# Mutating a minibinder against a Salinibacter CheY-like chemotaxis protein

Target sequence: MSSENRPTVLFVDDNQEARFLLEKMLEGTCEVVSAGSAEEALEVLSKRFGGEPPDLFLLDIRLPGSRSGAELLHLLQDFGLAEEVPAVALTTYAGPGDREGLLEEGFDEYVSKPFSREELIGALRRALRPADACRAGLQ

Starting minibinder, 80 residues: GHIEIKTIEADTYEELLKKVDKKIKETKQEELREYYKIHREFLELNKDDEEYRNYRPVEMYFRIDGENLGIQVYISKLNQ

Backbone model:
Amino acid sequence: MSSENRPTVLFVDDNQEARFLLEKMLEGTCEVVSAGSAEEALEVLSKRFGGEPPDLFLLDIRLPGSRSGAELLHLLQDFGLAEEVPAVALTTYAGPGDREGLLEEGFDEYVSKPFSREELIGALRRALRPADACRAGLQ
Amino acid sequence: GHIEIKTIEADTYEELLKKVDKKIKETKQEELREYYKIHREFLELNKDDEEYRNYRPVEMYFRIDGENLGIQVYISKLNQ
């Protein structure tokens, strides 16, 4: 069960320091639960969230192993684990077609690296449902 | 854009922590100082895990006051 006062974000990124840093950046705004791979993300969804999905997926596009962040999103959608859950892409690619490609993959927003805390928060605010954004204090 | 990597390295864990603490004390830009504090906390939580003290490429970059920054903290001689 997620925090009663804050929305829960599933953050998937293979870099352990990045997962820690992002959790600290969002402290007080969102409850961040993280995973280091597509496989771990599926385990977290099954075990940690059991029957209540997170309020948002934040997926690094470049993940090691067999699946990118976009492929992970498709897998989540195929298994019905992403129903009505907004998805935000975290990416190093920001060329003209990259945004359109991410939206076609099913992402609602994106954040390109490098980013500021304000840019990250802005993307989350735009992607979260209004009620969840209100719970995070993002209005 | 340009990305500046702020590197802190030392021969031992103790020296590394002292250097990070010095950066925290010297850094006047509050957001950058907070990122050094977060890295300090990460190092302390992982002090017994030698794999996290080796060199690792920076994969998370931030924009602070218009500058694109990465922070890299590691022990340069851990494997010896």

The site on this CheY-like protein had two parts. A target helix presented hydrophobic Phe20, Leu21 and Met25 among polar Gln16, Glu17 and Lys24, and was covered mainly by the binder's second helix. Beside it, a target loop carrying Pro114 and Phe115 made backbone hydrogen bonds with the binder's second strand.

All structures and binding changes here were computed, and none was measured at the bench. Each mutant was compared with the parent sequence, meaning the best design up to that point.

## 1. R63I

Arg63, on the binder's second strand, hydrogen-bonded to the backbone of target Pro114 and Phe115 and formed a salt bridge with Glu119. Isoleucine scored far below the parent sequence. The mutant could not be placed reliably, perhaps because a short, branched side chain cannot reach the nearby acidic residues or offset their charge.

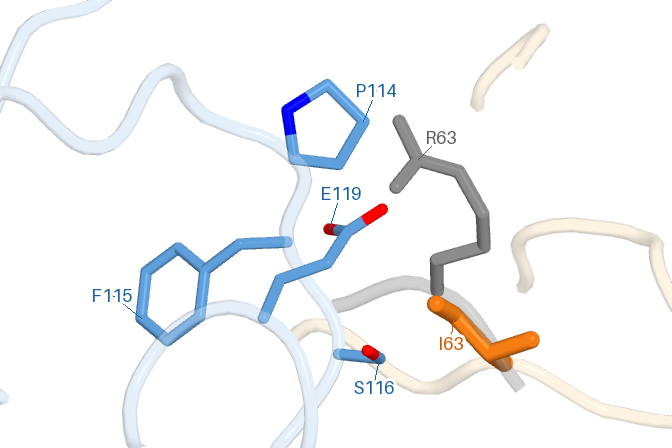
R63I overlaid on the parent pose, with the old side chain gray, the new one orange, and target Pro114, Phe115, Ser116 and Glu119 blue. Here and below, any dashes link polar atoms that lie close in one sampled model; the text goes by what most predictions agree on, which may be fewer bonds.

## 2. V73L

Val73, on the binder's third strand, had no steady contact with the target. Leucine brought a large predicted loss and an uncertain binding mode. Contacts do not explain this, though leucine may have disturbed the binder's own packing.

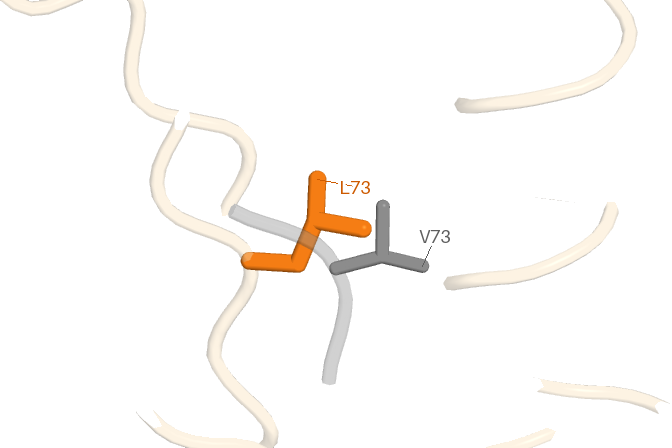
V73L, with no target residue near enough to show.

## 3. M60Y

Binder Met60 rested against target Ala18, Leu21 and Phe115. The tyrosine mutant ranked worse. Tyr60 found no steady partner, and binder Glu59 lost its packing against target Asn15. A rigid ring probably fitted this hydrophobic patch less well than flexible methionine.

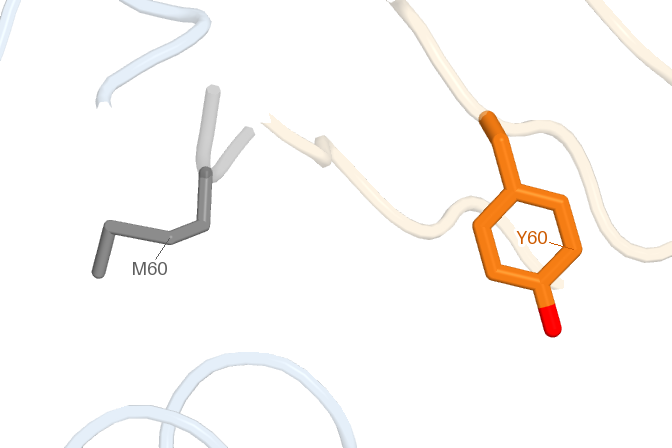
M60Y, with the parent overlaid on the new pose and no target residue in range.

## 4. E59H

Binder Glu59 touched target Asn15 and made a backbone hydrogen bond to Lys113, but also lay near the like-charged Asp13. Histidine was predicted to be harmful. No dependable complex emerged, suggesting that glutamate contributed more than the repulsion cost.

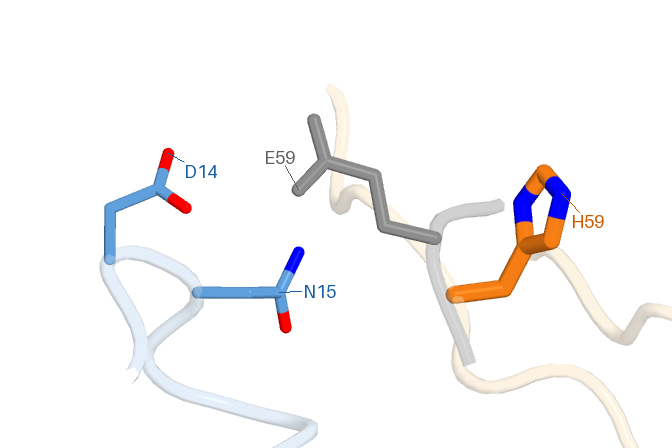
E59H beside target Asp14 and Asn15.

## 5. Y35E and F62I

Binder Tyr35 grazed target Leu21, Met25 and Arg117, while binder Phe62 sat against Leu21, Met25 and Phe115. The double mutant ranked far worse, and its placement was unresolved. Either a new charge near hydrophobic residues or the loss of aromatic bulk could have been responsible.

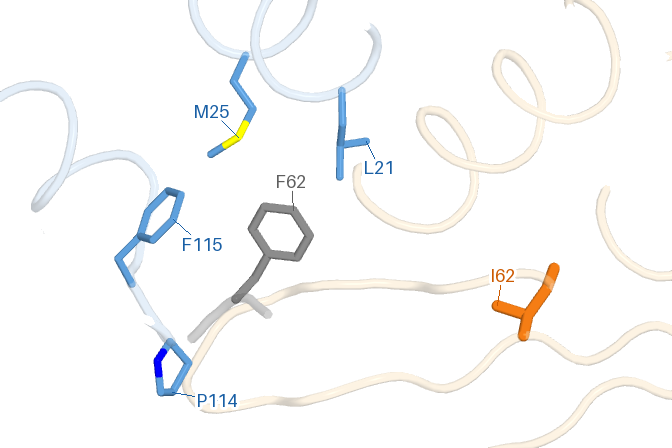
F62I overlaid on the parent pose, with target Leu21, Met25, Pro114 and Phe115.

## 6. R63K

Binder Arg63 linked the second strand to the target loop's backbone and to Glu119. Lysine scored above the parent sequence and was carried forward. Lys63 only brushed target Glu118, while binder Glu59 gained contact with target Ala18 and approached the like-charged Asp60. Keeping the positive charge may explain why lysine fared better than isoleucine, but the contacts do not clearly explain its advantage over arginine.

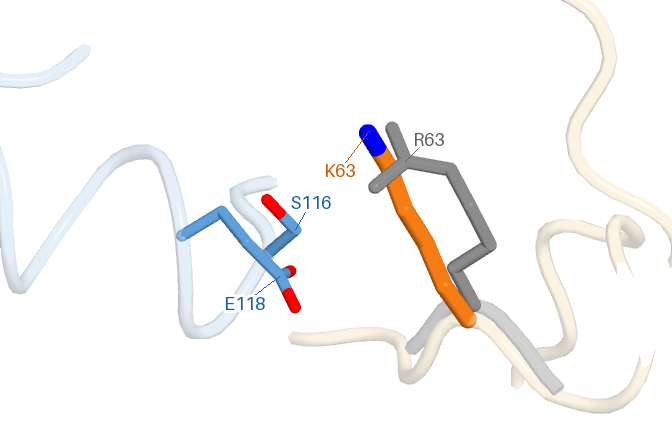
R63K near target Ser116 and Glu118, with the parent overlaid on the new pose.

## 7. H2E and K22E

Neither His2, in a binder loop, nor Lys22, in its first helix, steadily touched the target. Together the mutations gave a predicted gain, and both joined the parent sequence. The glutamates made no steady target contacts either. A more negative surface may have helped indirectly, but neither mutation can be credited alone.

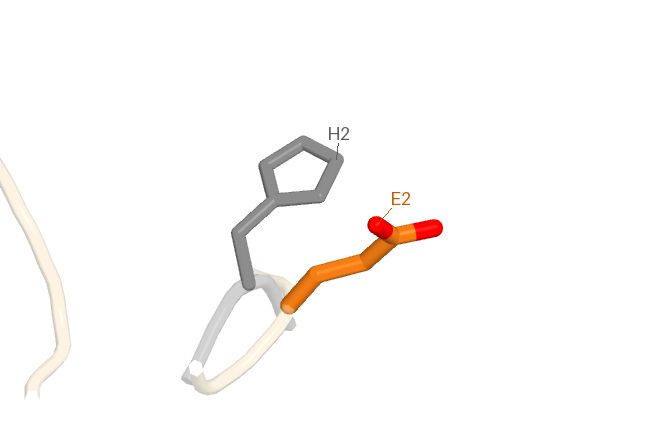
H2E, with no target residue close enough to draw.

## 8. I38Y and Y61Q

Binder Ile38 nestled among target Phe20, Leu21 and Lys24. Binder Tyr61 covered target Pro114, Phe115 and Ser116, pairing with the Phe115 backbone. This mutant was predicted to bind far worse and had no reliable orientation. Both halves of the interface had changed, so crowding at 38 and lost ring packing at 61 were both plausible causes.

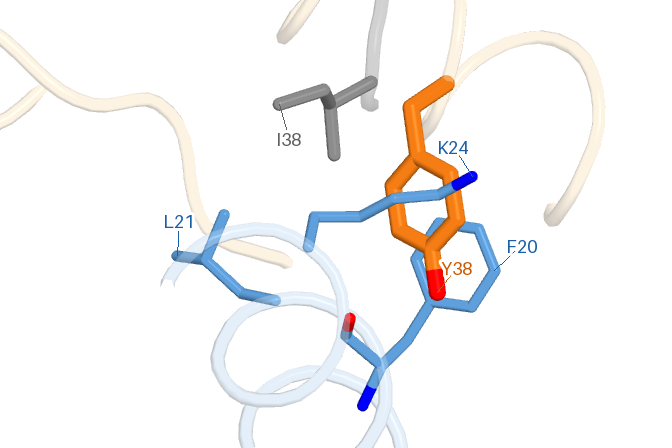
I38Y overlaid on the parent pose, with target Phe20, Leu21 and Lys24.

## 9. E67K

Glu67, on the binder's third strand, lacked a steady target partner. Reversing its charge ranked worse. Lys67 also stayed out of contact, while binder Tyr61 gained a hydrogen bond to target Glu119 and binder Ile38 lost its packing against Leu21. The lost hydrophobic contact may have outweighed the new bond.

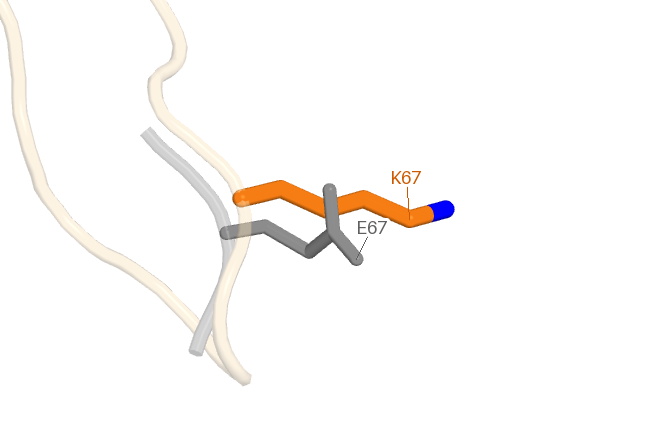
E67K, with no target residue in drawing range.

## 10. I38F and H39Q

Binder Ile38 contacted target Phe20, Leu21 and Lys24, and its neighbor His39 touched and hydrogen-bonded to target Glu17. Replacing both caused a large predicted loss, leaving the complex poorly defined. Both mutants with a ring at 38 had now scored poorly, hinting at limited room, although each carried a second mutation.

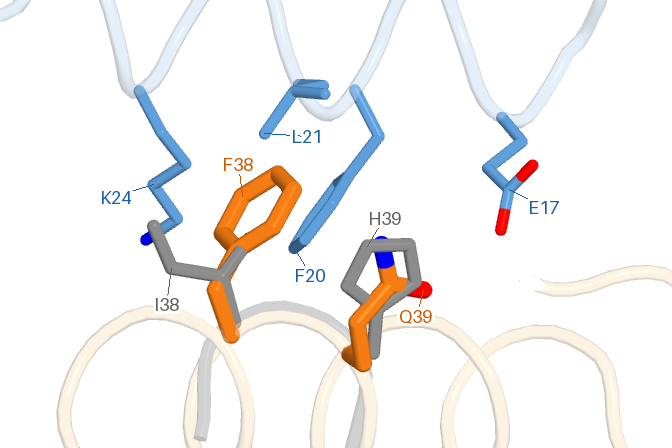
I38F and H39Q overlaid on the parent pose, with target Glu17, Phe20, Leu21 and Lys24.

## 11. K63I

Binder Lys63 made only glancing contact with target Glu118. Isoleucine scored far below the parent sequence, with no trustworthy placement. As in the first mutant, the likely lesson was that this position preferred a long, positive side chain near the target's glutamates.

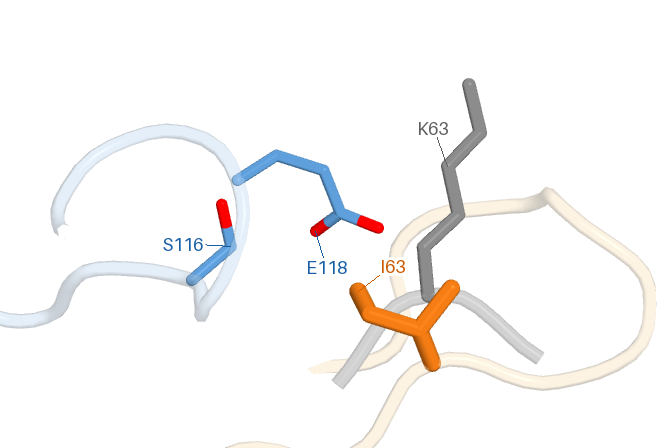
K63I overlaid on the parent pose, with target Ser116 and Glu118.

## 12. F42L and E59F

Binder Phe42 lay against target Gln16, Glu17 and Phe20. Binder Glu59, though near target Asp13 and Asp60, now had a salt bridge to Lys113, a hydrogen bond to Asn15 and backbone pairing with Phe115. The pair of mutations was predicted to be very harmful, and the binding mode became unclear. Losing either the ring at 42 or the polar network at 59 could account for this.

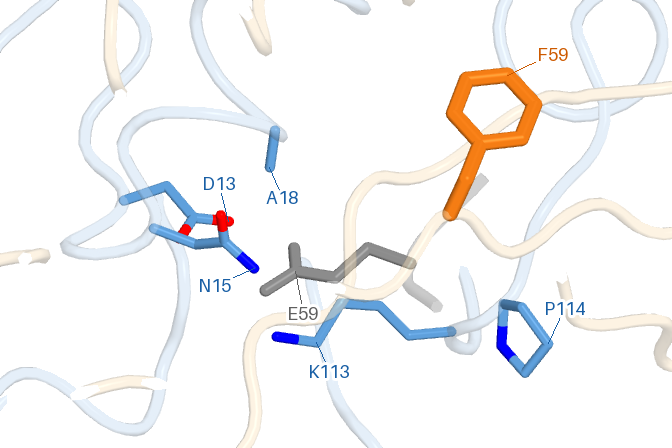
E59F overlaid on the parent pose, with target Asp13, Asn15, Ala18, Lys113 and Pro114.

## 13. F42G

This mutation removed the binder ring that covered target Gln16, Glu17 and Phe20. The mutant ranked far worse and could not be positioned with confidence. Glycine offers no side chain for packing and tends to destabilize helices, so both effects may have contributed.

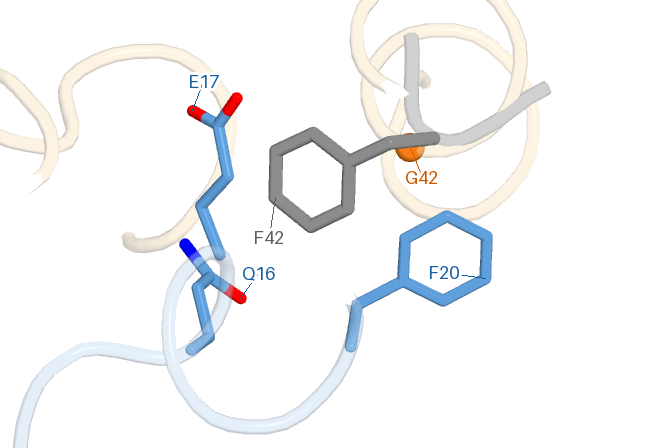
F42G facing target Gln16, Glu17 and Phe20.

## 14. M60P and Y61I

Binder Met60 reached target Ala18, Leu21, Leu22, Met25 and Phe115, while Tyr61 lay along the target loop. The predicted loss was large, and no convincing complex formed. Proline lacks a backbone NH and may have distorted the strand, but its effect could not be separated from losing the tyrosine.

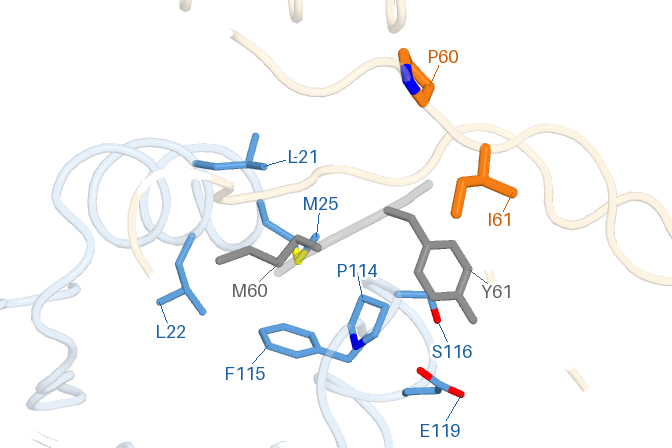
M60P and Y61I overlaid on the parent pose, with target residues including Leu21, Met25, Pro114 and Phe115.

## 15. Y61L

Here binder Tyr61, which contacted target Pro114, Phe115 and Ser116, was changed alone. The leucine mutant was predicted to bind far worse, and its position was uncertain. Leucine can make the same backbone bonds, so tyrosine's ring or hydroxyl probably mattered, consistent with the double mutants carrying glutamine or isoleucine here.

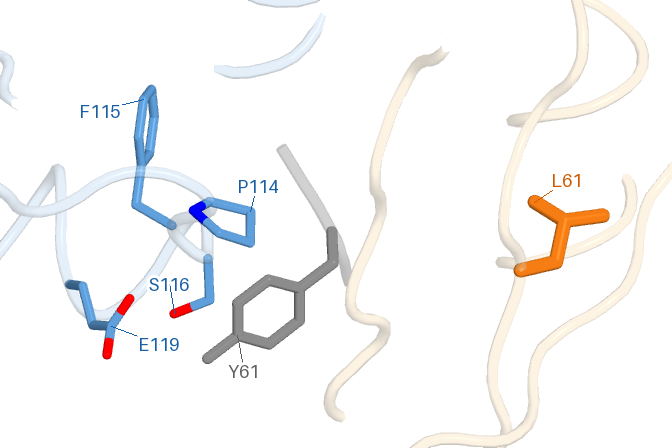
Y61L overlaid on the parent pose, with target Pro114, Phe115, Ser116 and Glu119.

## 16. R56G

Arg56, in a binder loop, leaned on target Asn15. Glycine ranked better and was kept. Gly56 had no steady target contact, but the binder shifted: its Tyr35 settled against target Met25, and its Tyr52 hydrogen-bonded to Glu17 as His39 let go. Binder Glu59 moved away from target Asp13, although binder Glu31 approached the like-charged Glu118. A more flexible loop may have allowed a better overall fit.

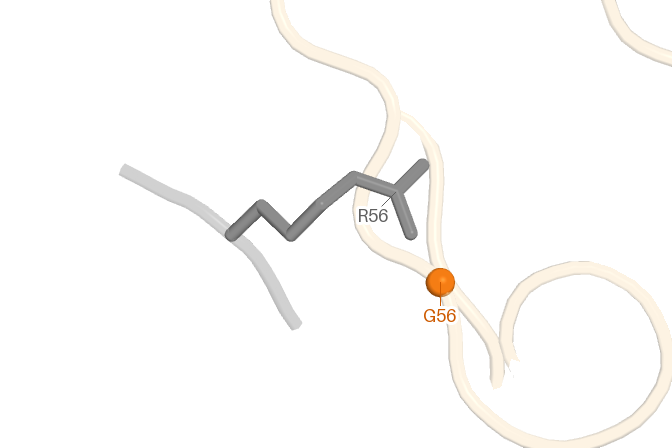
R56G, with the parent overlaid on the new pose and no target residue close enough to show.

## The best design and what the target wants

The best design carried H2E, K22E, R56G and R63K. It ranked far better than the start, with a confidently predicted interface.

Final sequence: GEIEIKTIEADTYEELLKKVDEKIKETKQEELREYYKIHREFLELNKDDEEYRNYGPVEMYFKIDGENLGIQVYISKLNQ

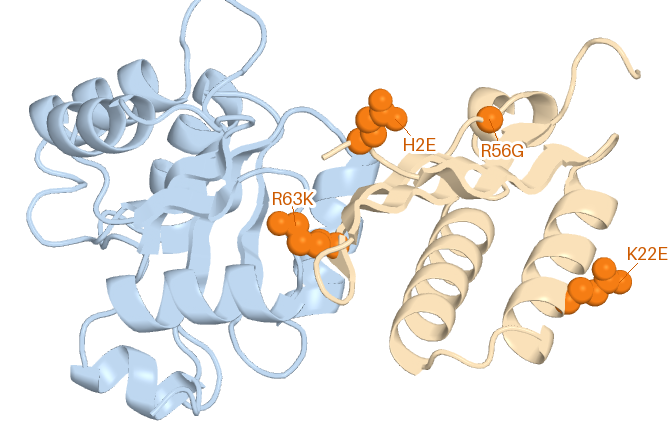
The final complex, with the target pale blue, the binder pale orange and the mutated side chains as orange spheres.

The predictions favored hydrophobic cover for target Phe20, Leu21 and Met25, supplied in the final design by binder Tyr35, Ile38, Phe42, Leu45 and a flexible Met60. Polar partners lined the edge, with binder Glu41, Asn46 and Tyr52 meeting target Lys24, Gln16 and Glu17, respectively.

At the target loop, they favored a long, positive residue at binder position 63, where lysine ended up pairing with the Phe115 backbone and forming a salt bridge to Glu119. Glycine at 56 and the combined glutamates at 2 and 22 were predicted to help without steady contacts. Binder Tyr61 and Glu59 resisted replacement before the pose shifted, though neither kept a steady target contact afterward.

The predictions argued against isoleucine at 63, tyrosine at 60, glycine at 42 and, less certainly, aromatic rings at 38. They also disfavored V73L and E67K, so positions outside the interface were not automatically safe to change.